# Side-chain changes in a minibinder against LprJ

An arginine on a helix of LprJ, a lipoprotein from Mycolicibacterium, is the most distinctive residue of this target site. Its charged tip can pair with acids, while its long stem offers a surface for nonpolar packing, and the 94-residue helical minibinder examined here meets it with both kinds of side chain. All structures and binding outcomes described are computed predictions, and none comes from an experiment.

Target sequence: MFSRGVKTRVFATAVGVVALTASFGVSPAHADAQDDQFFAIVNDLKIPTTSAEEAGTVGRGVCDALTKGRIEPARTVRGVISQLMNQAGIDKHQAANLVRGAVKVYCPQNAPLVGR

Starting binder sequence: SEDELYRLLNRFETDPNSPADDDLKFLIALVVFDLLENGEGYSEEEIRALAEDLVAAAERKDIDEMERLARDFLKDNPDLQREADEEFADFRAQ

Folding the sequences together gives this model.
Amino acid sequence: MFSRGVKTRVFATAVGVVALTASFGVSPAHADAQDDQFFAIVNDLKIPTTSAEEAGTVGRGVCDALTKGRIEPARTVRGVISQLMNQAGIDKHQAANLVRGAVKVYCPQNAPLVGR
Amino acid sequence: SEDELYRLLNRFETDPNSPADDDLKFLIALVVFDLLENGEGYSEEEIRALAEDLVAAAERKDIDEMERLARDFLKDNPDLQREADEEFADFRAQ
């Protein structure tokens, strides 16, 4: 089992360059920090999520929807909350706080649209 | 109509000169959304009247009055009352 996740085979060192140690060169740290922060919020809300990357995809999707819906903010916010409730099987309290968390982590400029 | 309610909410939520905090604006929206979703038996006119009263209280930053208004409105609806109580509790915990 590979708990540290390096896959493998990145060892495909067929190239033989120093870049082979570049498993470090992927910049997971920066994206991971926001995703890790949001993942903690998602877990505190008891929302089933398999990884910080999955959580981050959801959080950025929330922000994209809010930005696109700025002309009709109340309808947009209601729609996002309803969609989260249906897709993740969570209640309104969880969905609303997920939206607040996503805005806080990924798009604080949208705080006026969701009441922050 | 429902369109009039959304116009009220959109105007309130986007008014940069409103004295109400953004968090209070969102709290009103969540209460209204629950009524729209689950408020069988309330007319849109009744919900709008509550929303207007909540907006006025929020502009005075009077959260206790907001909670009292919601509790009085929801007196006969324990499930909706519980949902509103949770929203106010979440707001106070922040």

In the starting model this arginine, target R78, forms salt bridges with binder E2 and E37, hydrogen-bonds to binder Y6, and lies against binder F33 and L36. More broadly, the binder's helix 1 runs along target E72 to R78, its helix 2 covers a nonpolar patch including target V77, I81, A96 and V114, and its helix 5 reaches target K92 and H93. Every change is in the binder, and each mutant is built from and compared with the best design so far.

## 1. D22Q

With D22Q, the binder is predicted to bind worse. D22, in helix 2, rests against target G115, whereas the glutamine only grazes target A111 and V114. Binder F33 also loses its contact with target V77. The loss of either the aspartate's fit or its charge may be responsible. The starting design is retained.

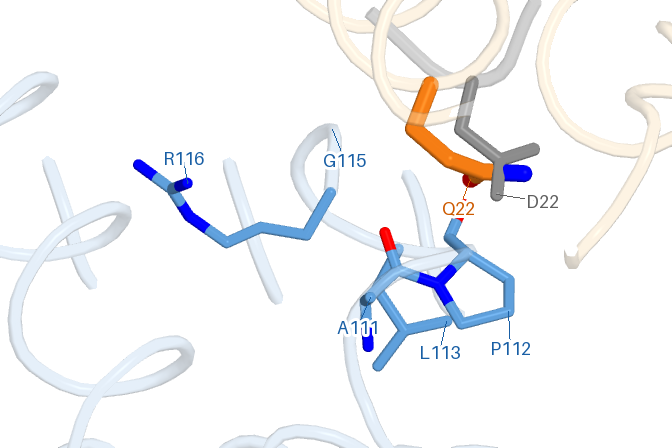
Close-up of D22Q, with the old side chain in gray, the new one in orange, and target A111, P112, L113, G115 and R116 in blue. These views use one predicted model apiece and draw its polar contacts as dashes; the text counts only contacts that most of the models share.

## 2. Y6W/F33Y

Y6W/F33Y makes the modelled interface deteriorate sharply. Beforehand, Y6 in helix 1 lies against target A74 and R75 and hydrogen-bonds to R78, while F33 in helix 2 covers target A74, V77 and R78. The mutant cannot be placed reliably on the target, so its contacts are unknown. The larger ring or the added hydroxyl might disturb this shared surface, but their effects cannot be separated. Neither change is kept.

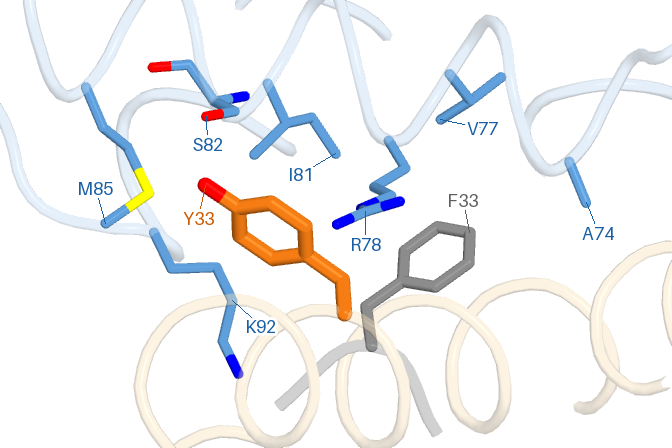
The F33Y change beside target A74, V77, R78, I81, S82, M85 and K92.

## 3. F26W

Predicted binding is essentially unchanged by F26W. In helix 2, F26 touches target V77, I81, R100 and V114. Tryptophan trades I81 for A96 and keeps the rest, while binder D90 stops packing against target H93. This patch seems to accept a larger aromatic ring without rewarding it, and F26 stays.

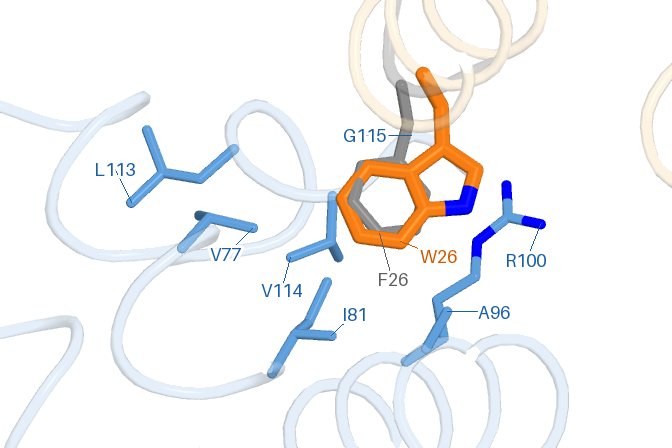
F26W among target V77, I81, A96, R100 and V114.

## 4. F33L

The F33L mutant is predicted to bind far worse. It removes the helix 2 ring that sits on target A74, V77 and R78, and no dependable binding arrangement emerges. Since leucine is also nonpolar, hydrophobicity alone appears insufficient here, and the reach and flat face of phenylalanine probably matter. F33 is retained.

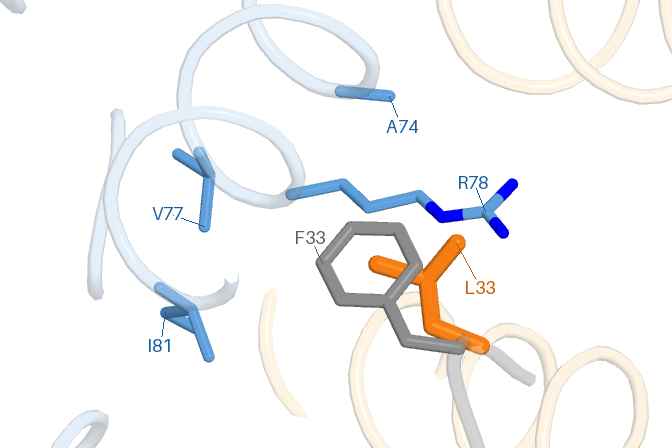
F33L with target A74, V77, R78 and I81.

## 5. E13V/E86A

The modelled interface improves with E13V/E86A. In helix 1, E13 lies against target A74, whereas valine meets target L113, plausibly a better match because a nonpolar group replaces a charge beside nonpolar residues. Position 86, in helix 5, has no persistent target contact before or after. Elsewhere, binder Q94 gains a hydrogen bond to target R100. Neither change can be credited alone, and both are carried forward.

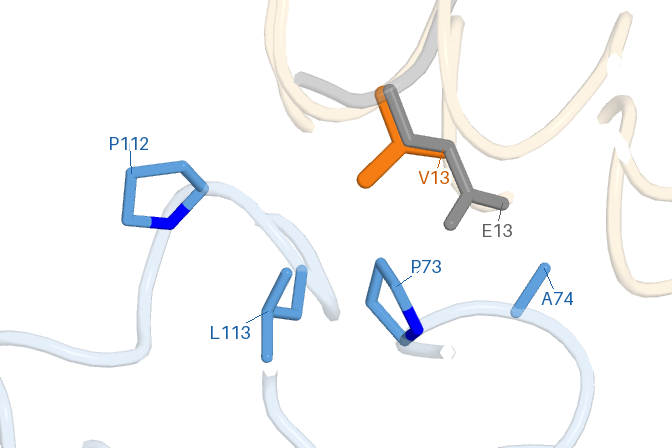
E13V near target P73, A74, P112 and L113.

## 6. D22H

D22H causes the modelled interface to deteriorate. In the best design so far, D22 contacts target P112 and G115, and histidine does the same, although neighbouring binder D23 loses its contact with G115. Glutamine and histidine both remove a negative charge near target R116, which suggests an electrostatic role even though D22 shows no salt bridge. The aspartate remains.

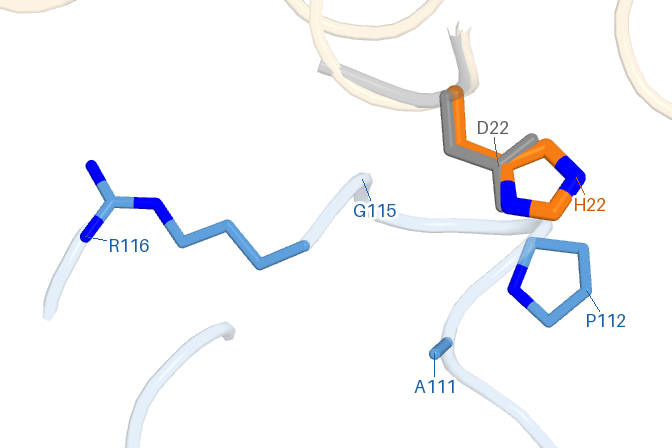
D22H alongside target A111, P112, G115 and R116.

## 7. L30K

Predicted binding becomes much worse with L30K. L30, in helix 2, sits against target A96, and the lysine mutant yields no trustworthy model of the complex. Burying a charge against alanine is likely to be costly, and nearby target K92 could add repulsion. The change is discarded.

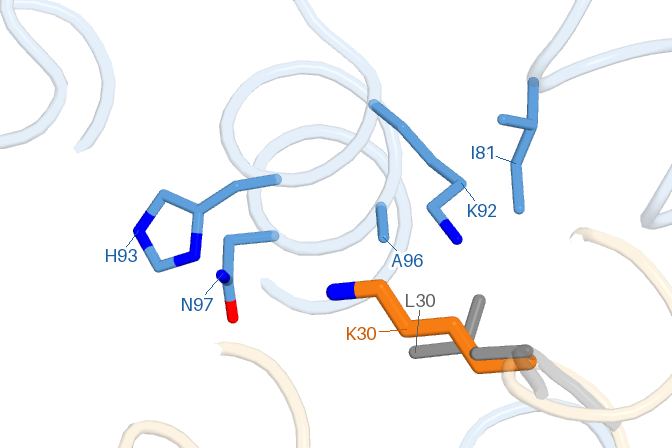
L30K laid onto the earlier design's pose, with target I81, K92, H93, A96 and N97.

## 8. D3Q

The binder carrying D3Q is predicted to bind worse. D3, in helix 1, forms a salt bridge with target R75, which the neutral glutamine merely brushes. Contacts between binder D23 and target G115, and between binder F33 and target A74, also disappear. A polar amide apparently cannot replace the charge pair, so D3 is kept.

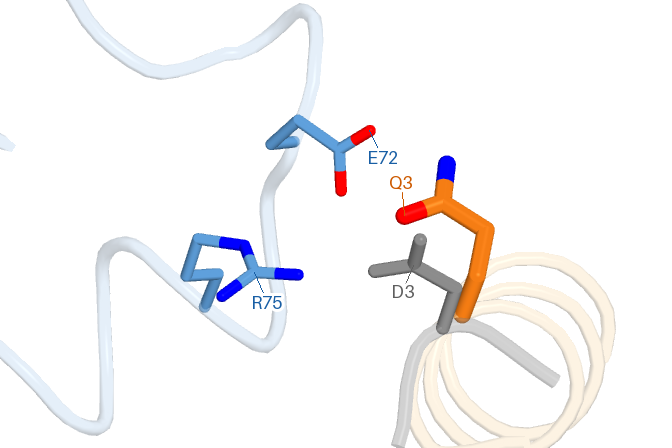
D3Q next to target E72 and R75.

## 9. E87D

E87D improves the modelled interface. Both acids form a salt bridge from helix 5 to target K92, and the only other difference is that binder D23 no longer rests on target G115. These contacts do not explain the gain, although a shorter side chain may give up less freedom when it pairs. D87 joins the best design so far.

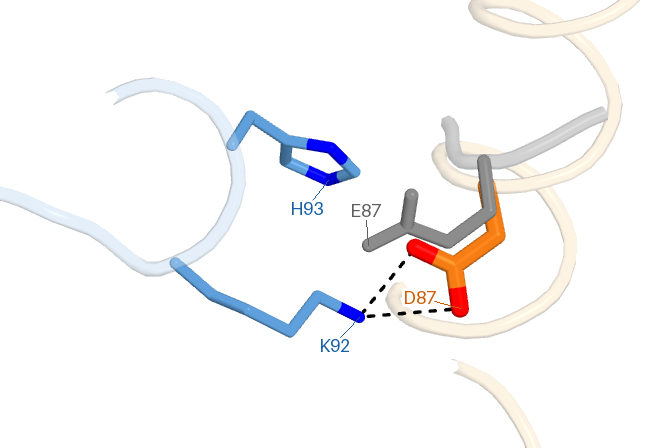
E87D with target K92 and H93.

## 10. D90E

With D90E, the design is predicted to bind better. At this stage D90, in helix 5, hydrogen-bonds to target N97, while glutamate bonds to both H93 and N97. Binder E37 also gains a hydrogen bond to target S82. The extra methylene probably lets the carboxylate at position 90 reach both partners, and the change is carried forward.

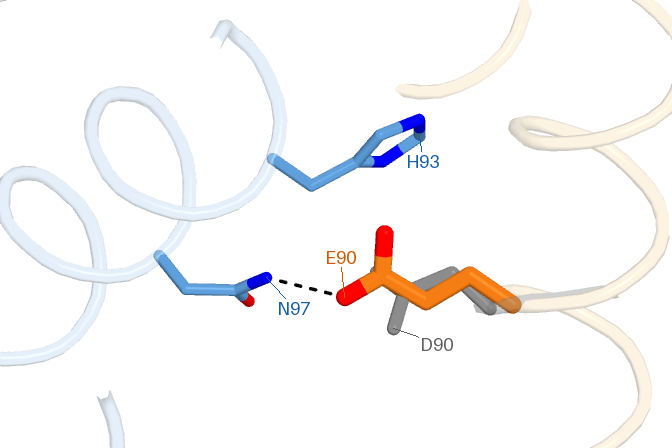
D90E beside target H93 and N97.

## 11. A29L

The modelled interface improves when A29L is introduced. A29, in helix 2, makes no lasting contact with the target, and leucine comes just within reach of target A74 and L113. It may fill spare space between nonpolar surfaces or steady the binder's own helices, but such light contact leaves the cause uncertain. L29 is adopted.

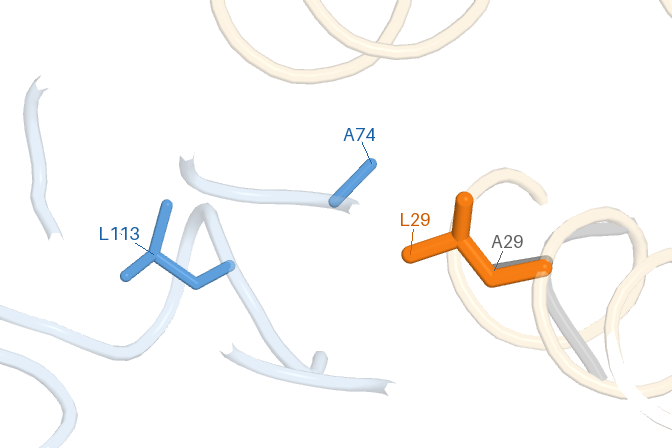
A29L near target A74 and L113.

## 12. E37Q

E37Q leaves predicted binding about where it was. The salt bridge from this helix 2 position to target R78 becomes a hydrogen bond. A neutral partner seems adequate here, perhaps because binder E2 also offers the arginine a countercharge. With no clear gain, E37 stays.

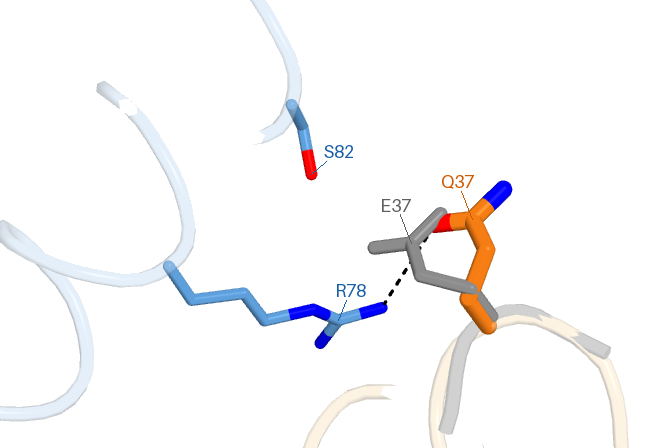
E37Q with target R78 and S82.

## 13. N10L

The modelled interface deteriorates greatly with N10L. N10, in helix 1, hydrogen-bonds to target E72 and the backbone of A74 while resting against P73. Leucine keeps only the P73 contact. Binder F33 also loses target A74, and binder E90 loses its hydrogen bond to target H93. New packing and a salt bridge between binder D34 and target K92 do not compensate. The missing amide is the likely cause, and N10 is retained.

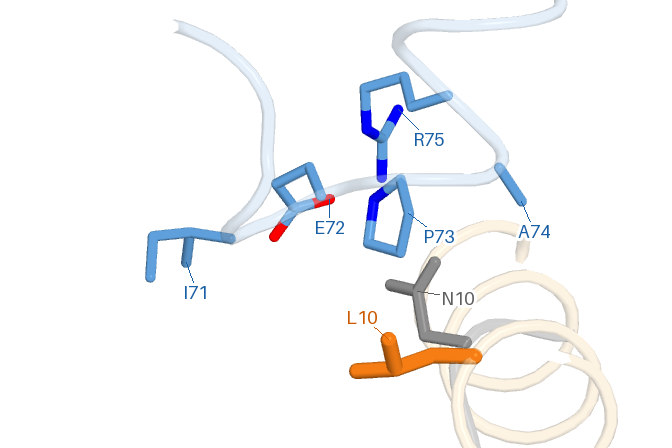
N10L against target I71, E72, P73, A74 and R75.

## 14. N10F

N10F is also predicted to bind far worse. Phenylalanine touches target P73 but cannot make the asparagine's hydrogen bonds. Binder D34 again pairs with target K92, while binder D22 loses target P112. The similar results for an aliphatic and an aromatic side chain suggest that nonpolar bulk cannot replace polar bonding at the start of this target helix. The mutant is set aside.

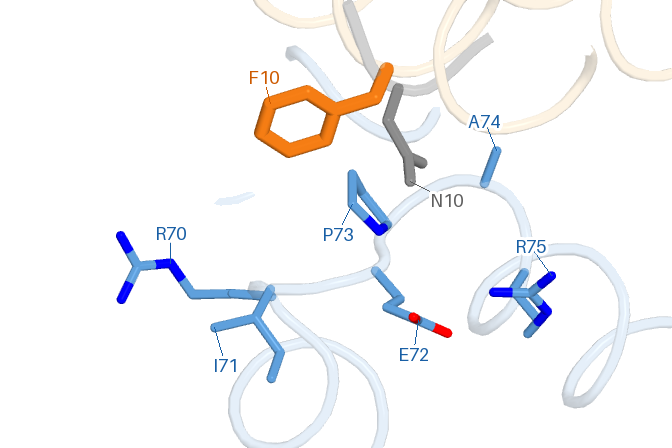
N10F beside the target stretch from R70 to R75.

## 15. D22E

D22E makes no appreciable difference to the modelled interface overall. Glutamate keeps the contact with target P112 and gives up the one with G115. Taken with the poorer predictions for glutamine and histidine in earlier designs, this suggests that negative charge matters more here than exact packing. D22 remains in place.

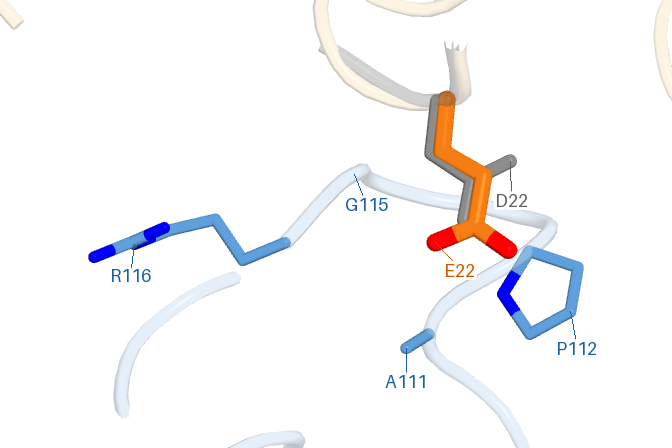
D22E with target A111, P112, G115 and R116.

## 16. E83K

The E83K mutant is predicted to bind about as well as the best design so far. E83, in helix 5, forms a salt bridge with target K92, whereas lysine makes only glancing contact, and binder F33 loses target A74. However, binder D34 gains a salt bridge to K92 and, together with binder D87, may cushion the charge reversal. The change is not kept.

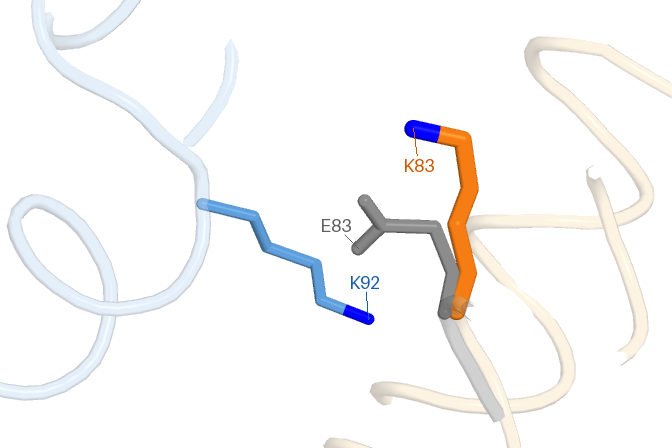
E83K next to target K92.

## The final design and what the predictions favor

The best design overall is mutant 11, which carries E13V/A29L/E86A/E87D/D90E. It is predicted to bind far better than the starting binder, and its interface is modelled with confidence.

Final binder sequence: SEDELYRLLNRFVTDPNSPADDDLKFLILLVVFDLLENGEGYSEEEIRALAEDLVAAAERKDIDEMERLARDFLKDNPDLQREADADFAEFRAQ

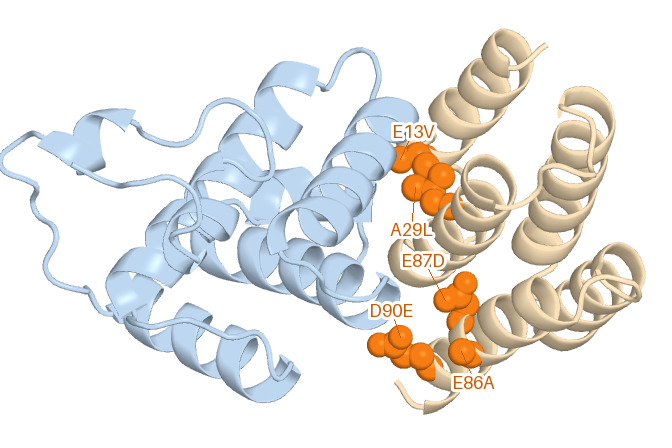
The whole final complex, with the target in pale blue, the binder in pale orange, and side chains that differ from the start as orange spheres.

The predictions favor a nonpolar centre on binder helix 2: phenylalanine at 33 over target A74, V77 and R78, leucine at 30 on target A96, and either phenylalanine or tryptophan at 26 near target R100 and V114. Leucine at 29 is a useful addition, and valine at 13, facing target L113, is favored at least in combination with alanine at 86.

Around this centre, the models favor polar and acidic side chains. Binder N10 supplies hydrogen bonds to target E72 and the A74 backbone, binder D3 pairs with target R75, and position 22 does best with an acid. Target R78 is held by binder E2 and Y6, with either glutamate or glutamine at 37. On helix 5, the preferred acid length depends on the partner: aspartate at 87 for target K92, and glutamate at 90 for target H93 and N97. The acid at 83 appears dispensable.

The predictions argue most strongly against nonpolar replacements for binder N10, lysine at 30, leucine at 33 and the combined Y6W/F33Y change. They also disfavor removing the negative charge at binder position 3 or 22.